# A minibinder against a DUF930 domain-containing protein

The surface covered by the binder on this target, a DUF930 domain-containing protein from Labrys, comprised a helical face of mixed charged and hydrophobic residues, an exposed strand edge and the C-terminal tail. All structures and binding effects described here were computed, and none is an experimental finding.

Target sequence: MKSTLLSIALIALALTPALARQNSKSSRTEAGLAKLAPADRFQQACDIELMERLRHESRPYKPDSVIAYALGDPHVSGDTLEGDGGAFRSGGIWYQYSFTCEATPDRMKVISLEYRVGEAVPRDQWDSHGLSIH

Starting binder, 68 residues: SRAEIRRRLVRRLRRRLRENGARLVSYDGEDDEDEAYITYEKDGEEKAALVFFDGDDFYIIFLFHVLQ

A model of the two together, with the target as the first chain:
């Protein structure tokens, strides 16, 4: 009976540091999102997911900036945010994209994201869409 | 080292902002973390972004406005 209690305590100590480290990184991203008004949070959460998808699924892209409203504002319907005026930068070129993003009611987590990469934005249109810094 | 790589990336971030008429105002992140929250000033307005670091590179995701 008493030796069983010691075994439980040892197991608990071994797991704690790893969980704390993971929560620390997740907590900073969550803290940033939580500071936003819900509409901005929705967009930011979807943008984070898009960036991850482009980096991992959409070779040969190496995106370094995303602006989902560059060519037109997205709109919300229920828990879905969608738009066809996004732009992301990869290799010094801005590409248009469209997307449909679903998130939890608190807008903290993305449930699903569908997107389509379109054509490069003509360079003479970059300044008028705020793409020269972004 | 991670600290040296991060310092170079933050210098690149500052330079990219300056080259585009912006100035880094605040930076909230640790050298061993993959993300940072920044604010910057452009055209008399303060704006915000999240910056993600990946090896020797970084990504910027722009917010609509700064919440404090």

The binder's fourth strand paired with the target's strand edge, and its first helix reached the tail. Each mutant was made from the running best and compared with it. Residues belong to the binder unless marked as the target's.

## F58I/I61W

F58I/I61W was expected to weaken binding. Phe58 had only grazed target Asp64, whereas Ile61, on the fourth strand, sat against target Asp47, Ile48 and Met51. Tryptophan may have been too bulky there, but the mutant could not be placed reliably, and neither change was tested alone.

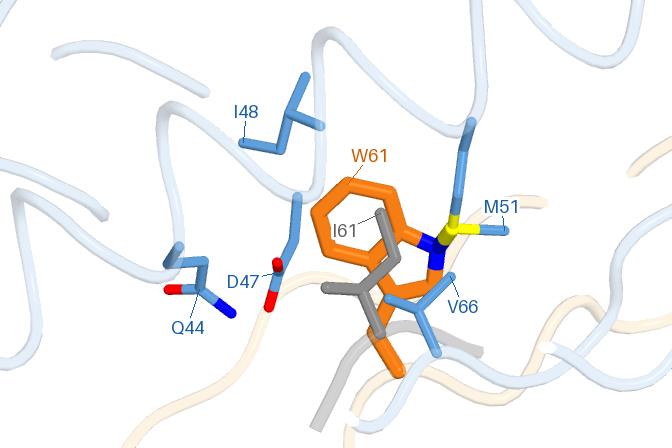
I61W beside target Asp47, Ile48 and Met51, with the old side chain gray, the new one orange and target residues blue. Here and below, any dashes link polar atoms that lie close in one sampled model; the text counts only contacts that most of the models share.

## R16L/Y40E

R16L/Y40E left the design a weaker binder in the prediction, with no dependable bound structure. Arg16, on the first helix, had formed a salt bridge with target Asp64, which leucine cannot do. Tyr40, on the second strand, had no steady target contact, although replacing it could have disturbed the fold.

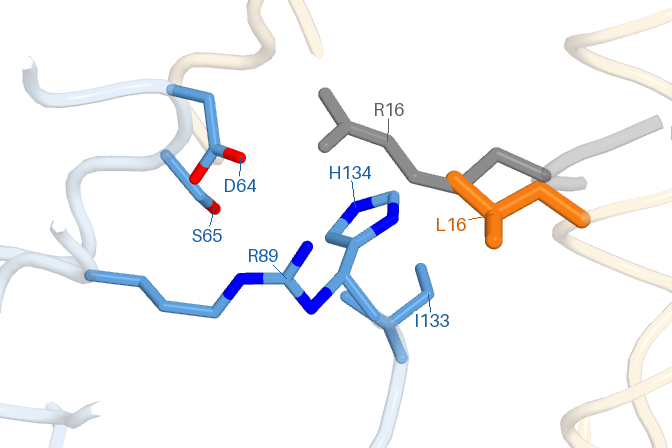
R16L with target Asp64, Ser65, Arg89 and His134.

## L17K/D54A

L17K/D54A lowered predicted affinity and left the binder's placement uncertain. Alanine removed the third-strand carboxylate that had paired with target Arg55. Leu17 had no consistent target contact, so any cost of lysine there may have arisen within the binder.

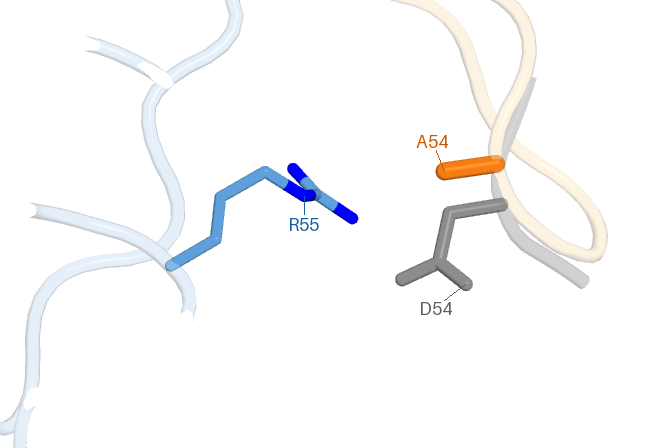
D54A with target Arg55.

## E35D

E35D, compared with the running best, was predicted to enhance affinity and was carried forward. Glu35, on the second strand, had hydrogen-bonded to target Thr29. Aspartate kept that bond, added one to the same residue's backbone and rested against target Arg28. The shorter side chain probably fitted closer to this target helix.

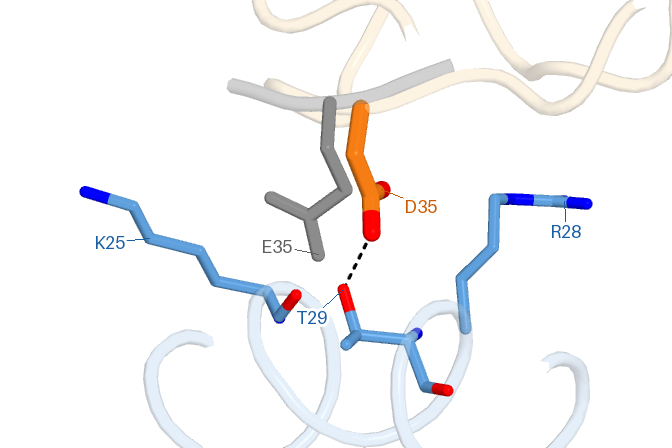
E35D with target Lys25, Arg28 and Thr29.

## E19L/L50Q

For predicted binding, E19L/L50Q was highly beneficial, and both changes were kept. On the third strand, Leu50 had lain against target Gln44 and Ile48. Glutamine gave up the latter contact but hydrogen-bonded to the former, as two amides readily can. On the helix, Leu19 touched target His134 as glutamate had, perhaps offering the ring a better nonpolar surface. Asp54 also settled against target Arg55. The two changes' contributions were not separated.

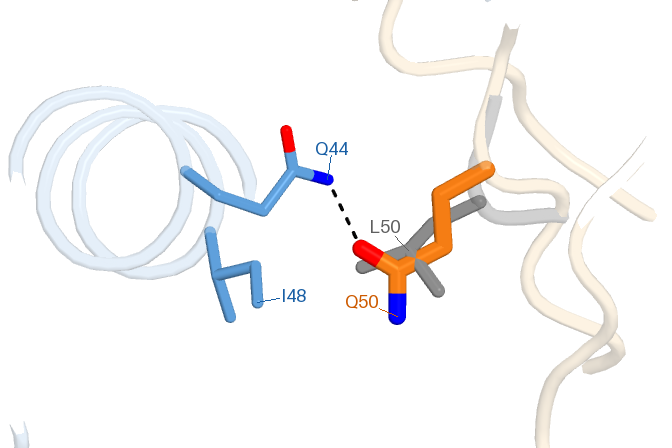
L50Q with target Gln44 and Ile48.

## F62W/F64H

F62W/F64H appeared strongly detrimental to modelled binding. Phe62, on the fourth strand, had made a backbone hydrogen bond with target Val66 and leaned on target Ile67. Tryptophan exchanged both for a hydrogen bond to target Ser65. In the following loop, His64 lost phenylalanine's contact with target Tyr69, and Leu63 lost its backbone bond to that residue. This stretch seemed to loosen, and new contacts from Arg16 and Asp28 did not compensate.

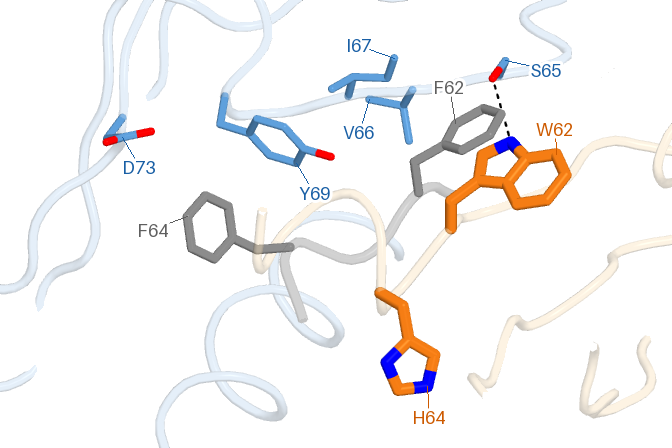
F62W/F64H with target Ser65, Val66, Ile67 and Tyr69.

## Y59K/F62I

Y59K/F62I was expected to weaken binding greatly. Tyr59 had lain across target Met51, Arg55 and Asp64 while hydrogen-bonding to target Glu52. The mutant removed two aromatic rings from the pairing strand and may have brought a positive charge near target Arg55, but no trustworthy complex emerged to show the consequences.

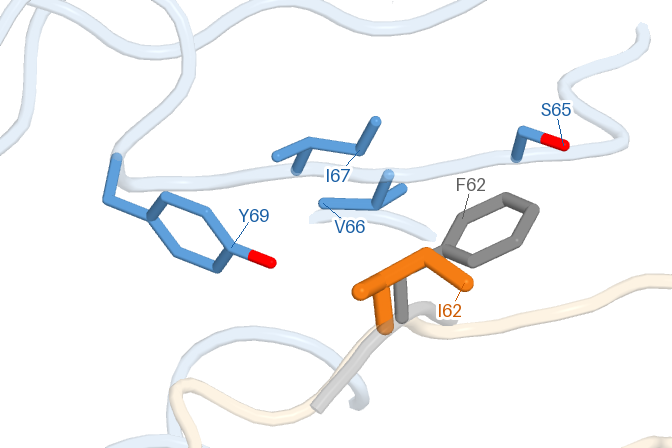
F62I with target Val66, Ile67 and Tyr69.

## N20Y/F62M

N20Y/F62M made the design a much weaker predicted binder. Met62 preserved phenylalanine's contacts and also reached target Tyr69. On the helix, Asn20 had hydrogen-bonded to target Ser132 and the backbone of target His134, whereas tyrosine bonded to the backbone of target Gly130. Arg16 also lost two hydrogen bonds, and Asp54 its packing against target Arg55. The contacts suggested that the larger residue disrupted the polar network at the tail, though methionine could have contributed.

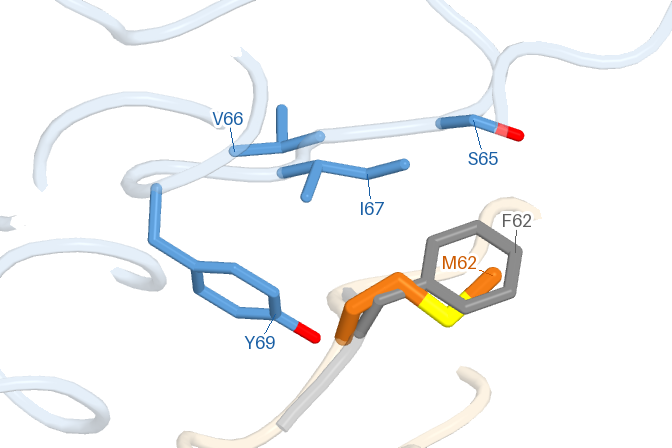
F62M with target Val66, Ile67 and Tyr69.

## E33D/F62Y

E33D/F62Y improved computed affinity and became the running best. Loop residue Glu33 had only rested against target Arg28, and aspartate added a salt bridge. Tyr62 retained the backbone bond with target Val66 and the packing against target Ile67. The new charge pair was a plausible cause, but it was not isolated.

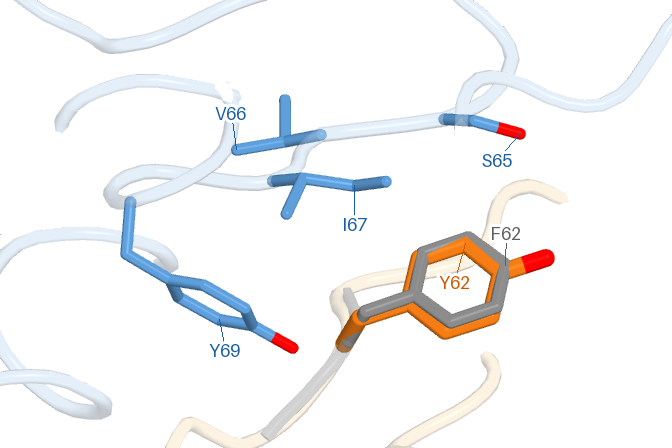
F62Y with target Val66, Ile67 and Tyr69.

## A3S/G55D

A3S/G55D was predicted to roughly preserve the affinity of the running best and was not adopted. Neither helix position 3 nor loop position 55 engaged the target steadily, before or after.

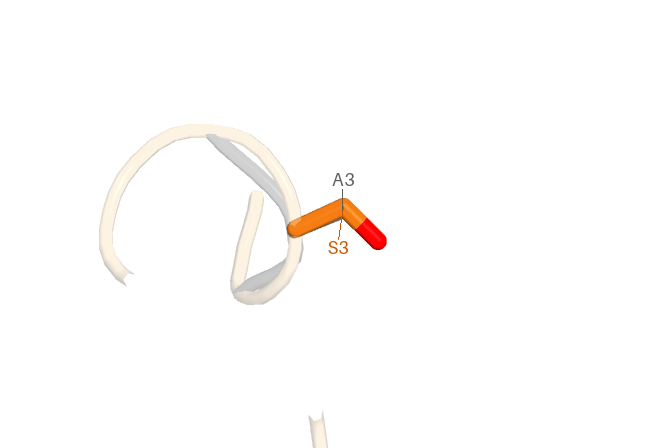
A3S, with the old binder laid onto the new pose and no target residue near enough to draw.

## D32N

For modelled binding, D32N was of little consequence, and Asp32 stayed. This loop residue had held target Arg28 through a salt bridge and a backbone hydrogen bond, and asparagine kept neither. Neighbouring Asp33 may have been a sufficient partner for the arginine.

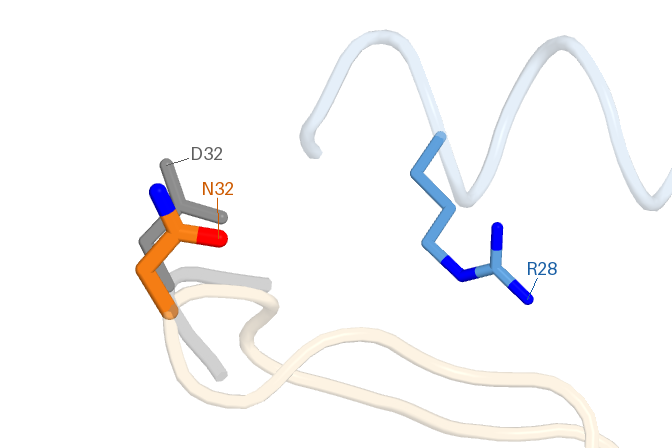
D32N with target Arg28.

## Q68N

Q68N appeared inconsequential for predicted binding and was set aside. The binder's last residue made no lasting target contact with either amide side chain.

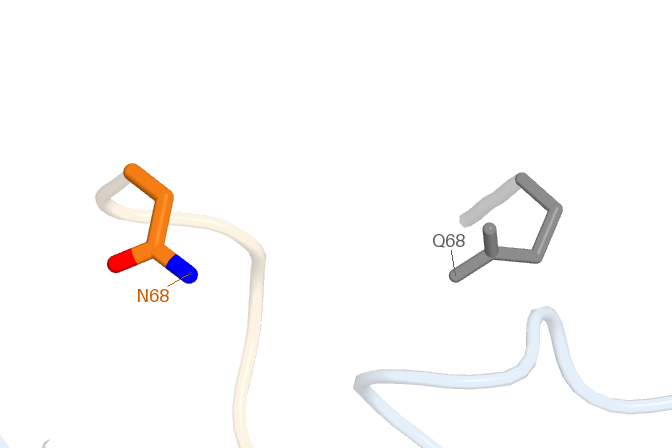
Q68N, with the old binder overlaid on the new pose and no target residue close enough to show.

## D54Y/Y59Q

D54Y/Y59Q was expected to weaken binding sharply. Tyr54 still touched target Arg55 but could not replace the salt bridge. Gln59 stayed against target Met51 and Asp64 and bonded to the backbone of target Pro63, yet lost target Glu52 and Arg55. Both changes thus appeared to loosen the hold on the same target helix.

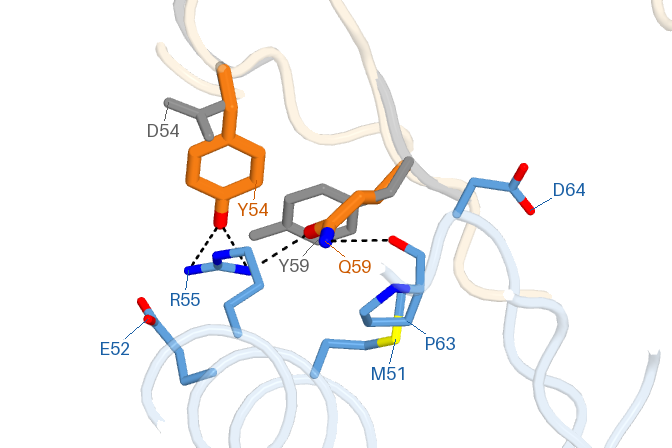
D54Y/Y59Q with target Met51, Glu52, Arg55, Pro63 and Asp64.

## R16K/N20H

R16K/N20H left a far weaker binder in the model. Lysine kept the salt bridge with target Asp64 but lost arginine's hydrogen bonds to target Ser65 and His134. His20 touched target Ser132 without either of asparagine's bonds to the tail. Charge alone seemed insufficient here, where arginine's guanidinium and asparagine's amide could each bond in several directions.

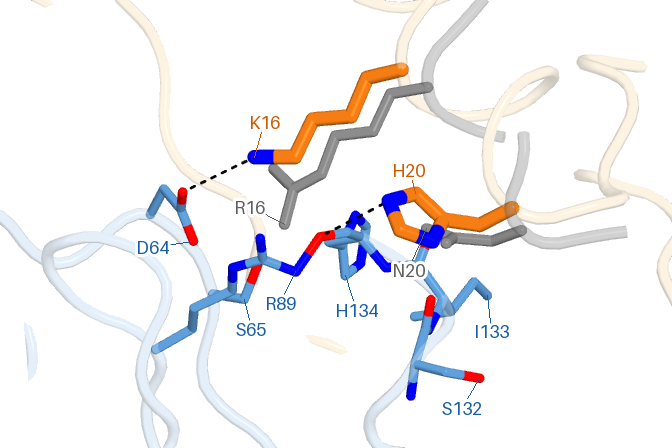
R16K/N20H with target Asp64, Ser65, Ser132 and His134.

## D35F/I60W

D35F/I60W weakened predicted affinity. Asp35 by then only brushed target Thr29, and phenylalanine lay against target Arg28 and Gly32. Trp60 kept the backbone pairing with target Asp64 and Val66 and added packing and a hydrogen bond with target Ser65, while Tyr37 gained target Leu36. Asn20 lost its bond to target Ser132, but the contacts otherwise did not explain the decline.

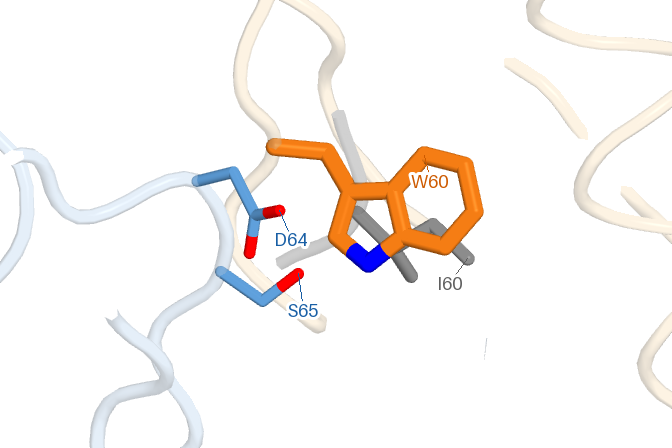
I60W with target Asp64 and Ser65.

## D33R/I61K

D33R/I61K, compared with the running best, was predicted to reduce affinity severely, and no reliable binding arrangement was found. Arg33 replaced the acidic partner of target Arg28 with a like charge. Lys61 put a charge where isoleucine had met target Ile48 and Met51, which was probably costly despite nearby target Asp47. Either change could have been responsible.

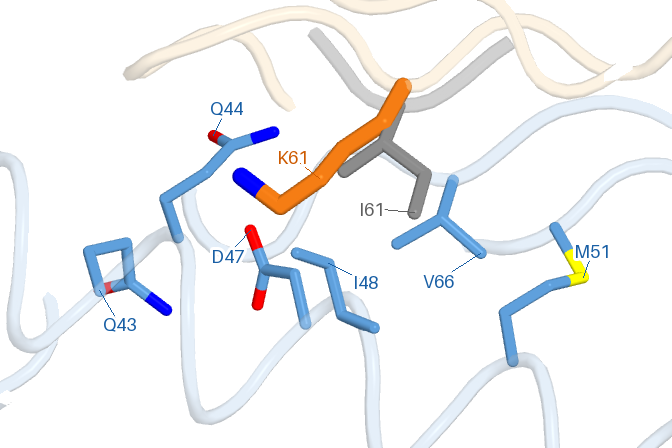
I61K, laid onto the earlier design's pose, with target Asp47, Ile48 and Met51.

## Q50M/H65S

For computed binding, Q50M/H65S was very harmful. Methionine touched target Gln44 without glutamine's hydrogen bond. In the terminal loop, Ser65 bonded to target Asp40, which histidine had scarcely reached. Elsewhere, Arg16 lost its bonds to target Ser65 and His134, and Phe64 lost target Asp73. Like E19L/L50Q, this suggested a preference for a polar partner at position 50 without isolating it.

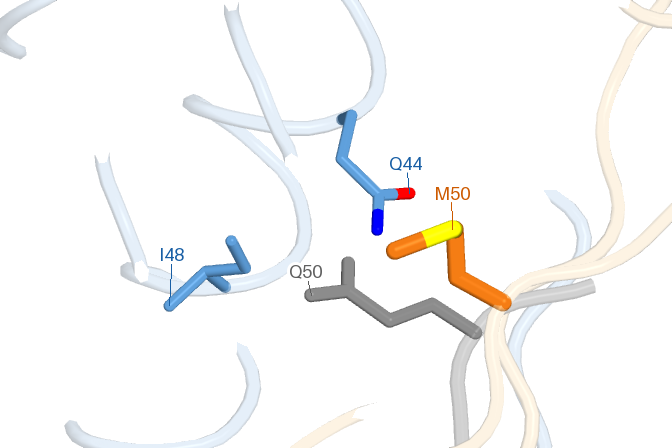
Q50M with target Gln44 and Ile48.

## Y59L

Y59L appeared highly detrimental to predicted binding. Leucine contacted target Met51, Pro63, Asp64 and Ser65 but lost the packing against target Arg55 and the hydrogen bond to target Glu52. Extra contacts from Tyr37, Ile61 and Leu63 did not offset this. Made alone, the change showed that Tyr59 mattered in the model, probably through its ring's reach and its hydroxyl.

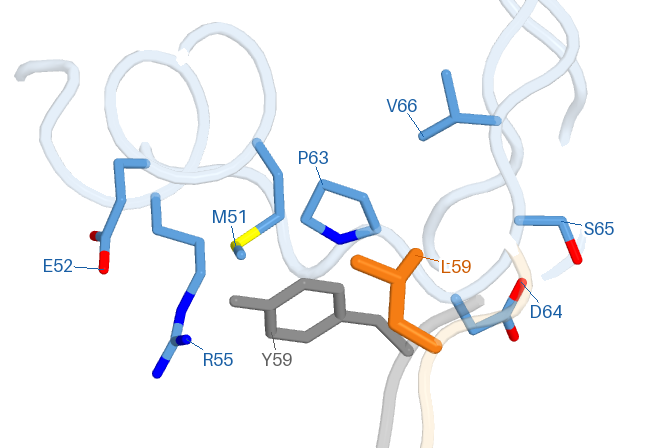
Y59L with target Met51, Glu52, Arg55 and Asp64.

## The overall best and the target's preferences

The best design came from the E33D/F62Y mutant and carried E19L/E33D/E35D/L50Q/F62Y. It was predicted to bind far better than the start, with a confidently modelled interface.

Final sequence: SRAEIRRRLVRRLRRRLRLNGARLVSYDGEDDDDDAYITYEKDGEEKAAQVFFDGDDFYIIYLFHVLQ

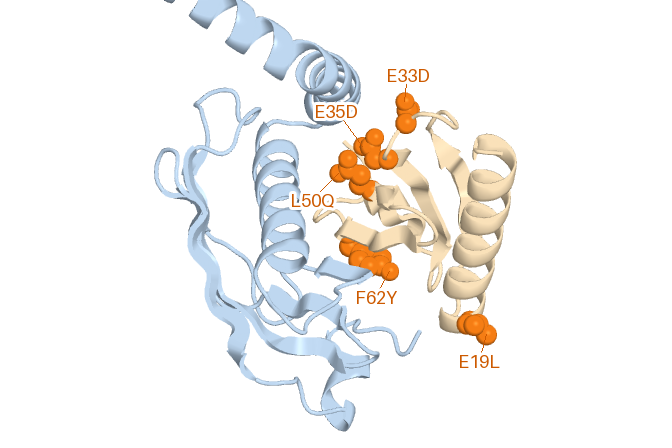
The final complex, with the target pale blue, the binder pale orange and side chains that differ from the start as orange spheres.

The predictions favored an interface built on the fourth strand, with the backbones of Ile60 and Tyr62 paired to the target's edge at Asp64 and Val66. Tyrosine at 59 was the best-supported side-chain preference. Paired changes also pointed to a compact hydrophobic residue at 61 against target Ile48 and Met51, tyrosine or phenylalanine at 62, and phenylalanine at 64 against target Tyr69.

Around that strand, the predictions favored well-fitted polar partners: Arg16 for target Asp64, Ser65 and the tail, Asn20 for the tail with Leu19 packed alongside, Gln50 for target Gln44, Asp54 for target Arg55, and short acids at 33 and 35 near target Arg28 and Thr29. Of these, only Asp35 was tested alone.

The changes tried at 3, 32, 55 and 68 made little predicted difference. The models disfavored mutants that put tryptophan at 60, 61 or 62, placed positive charge at 33, 59 or 61, or gave up the polar bonds at 16, 20, 50, 54 and 59, even when new packing appeared.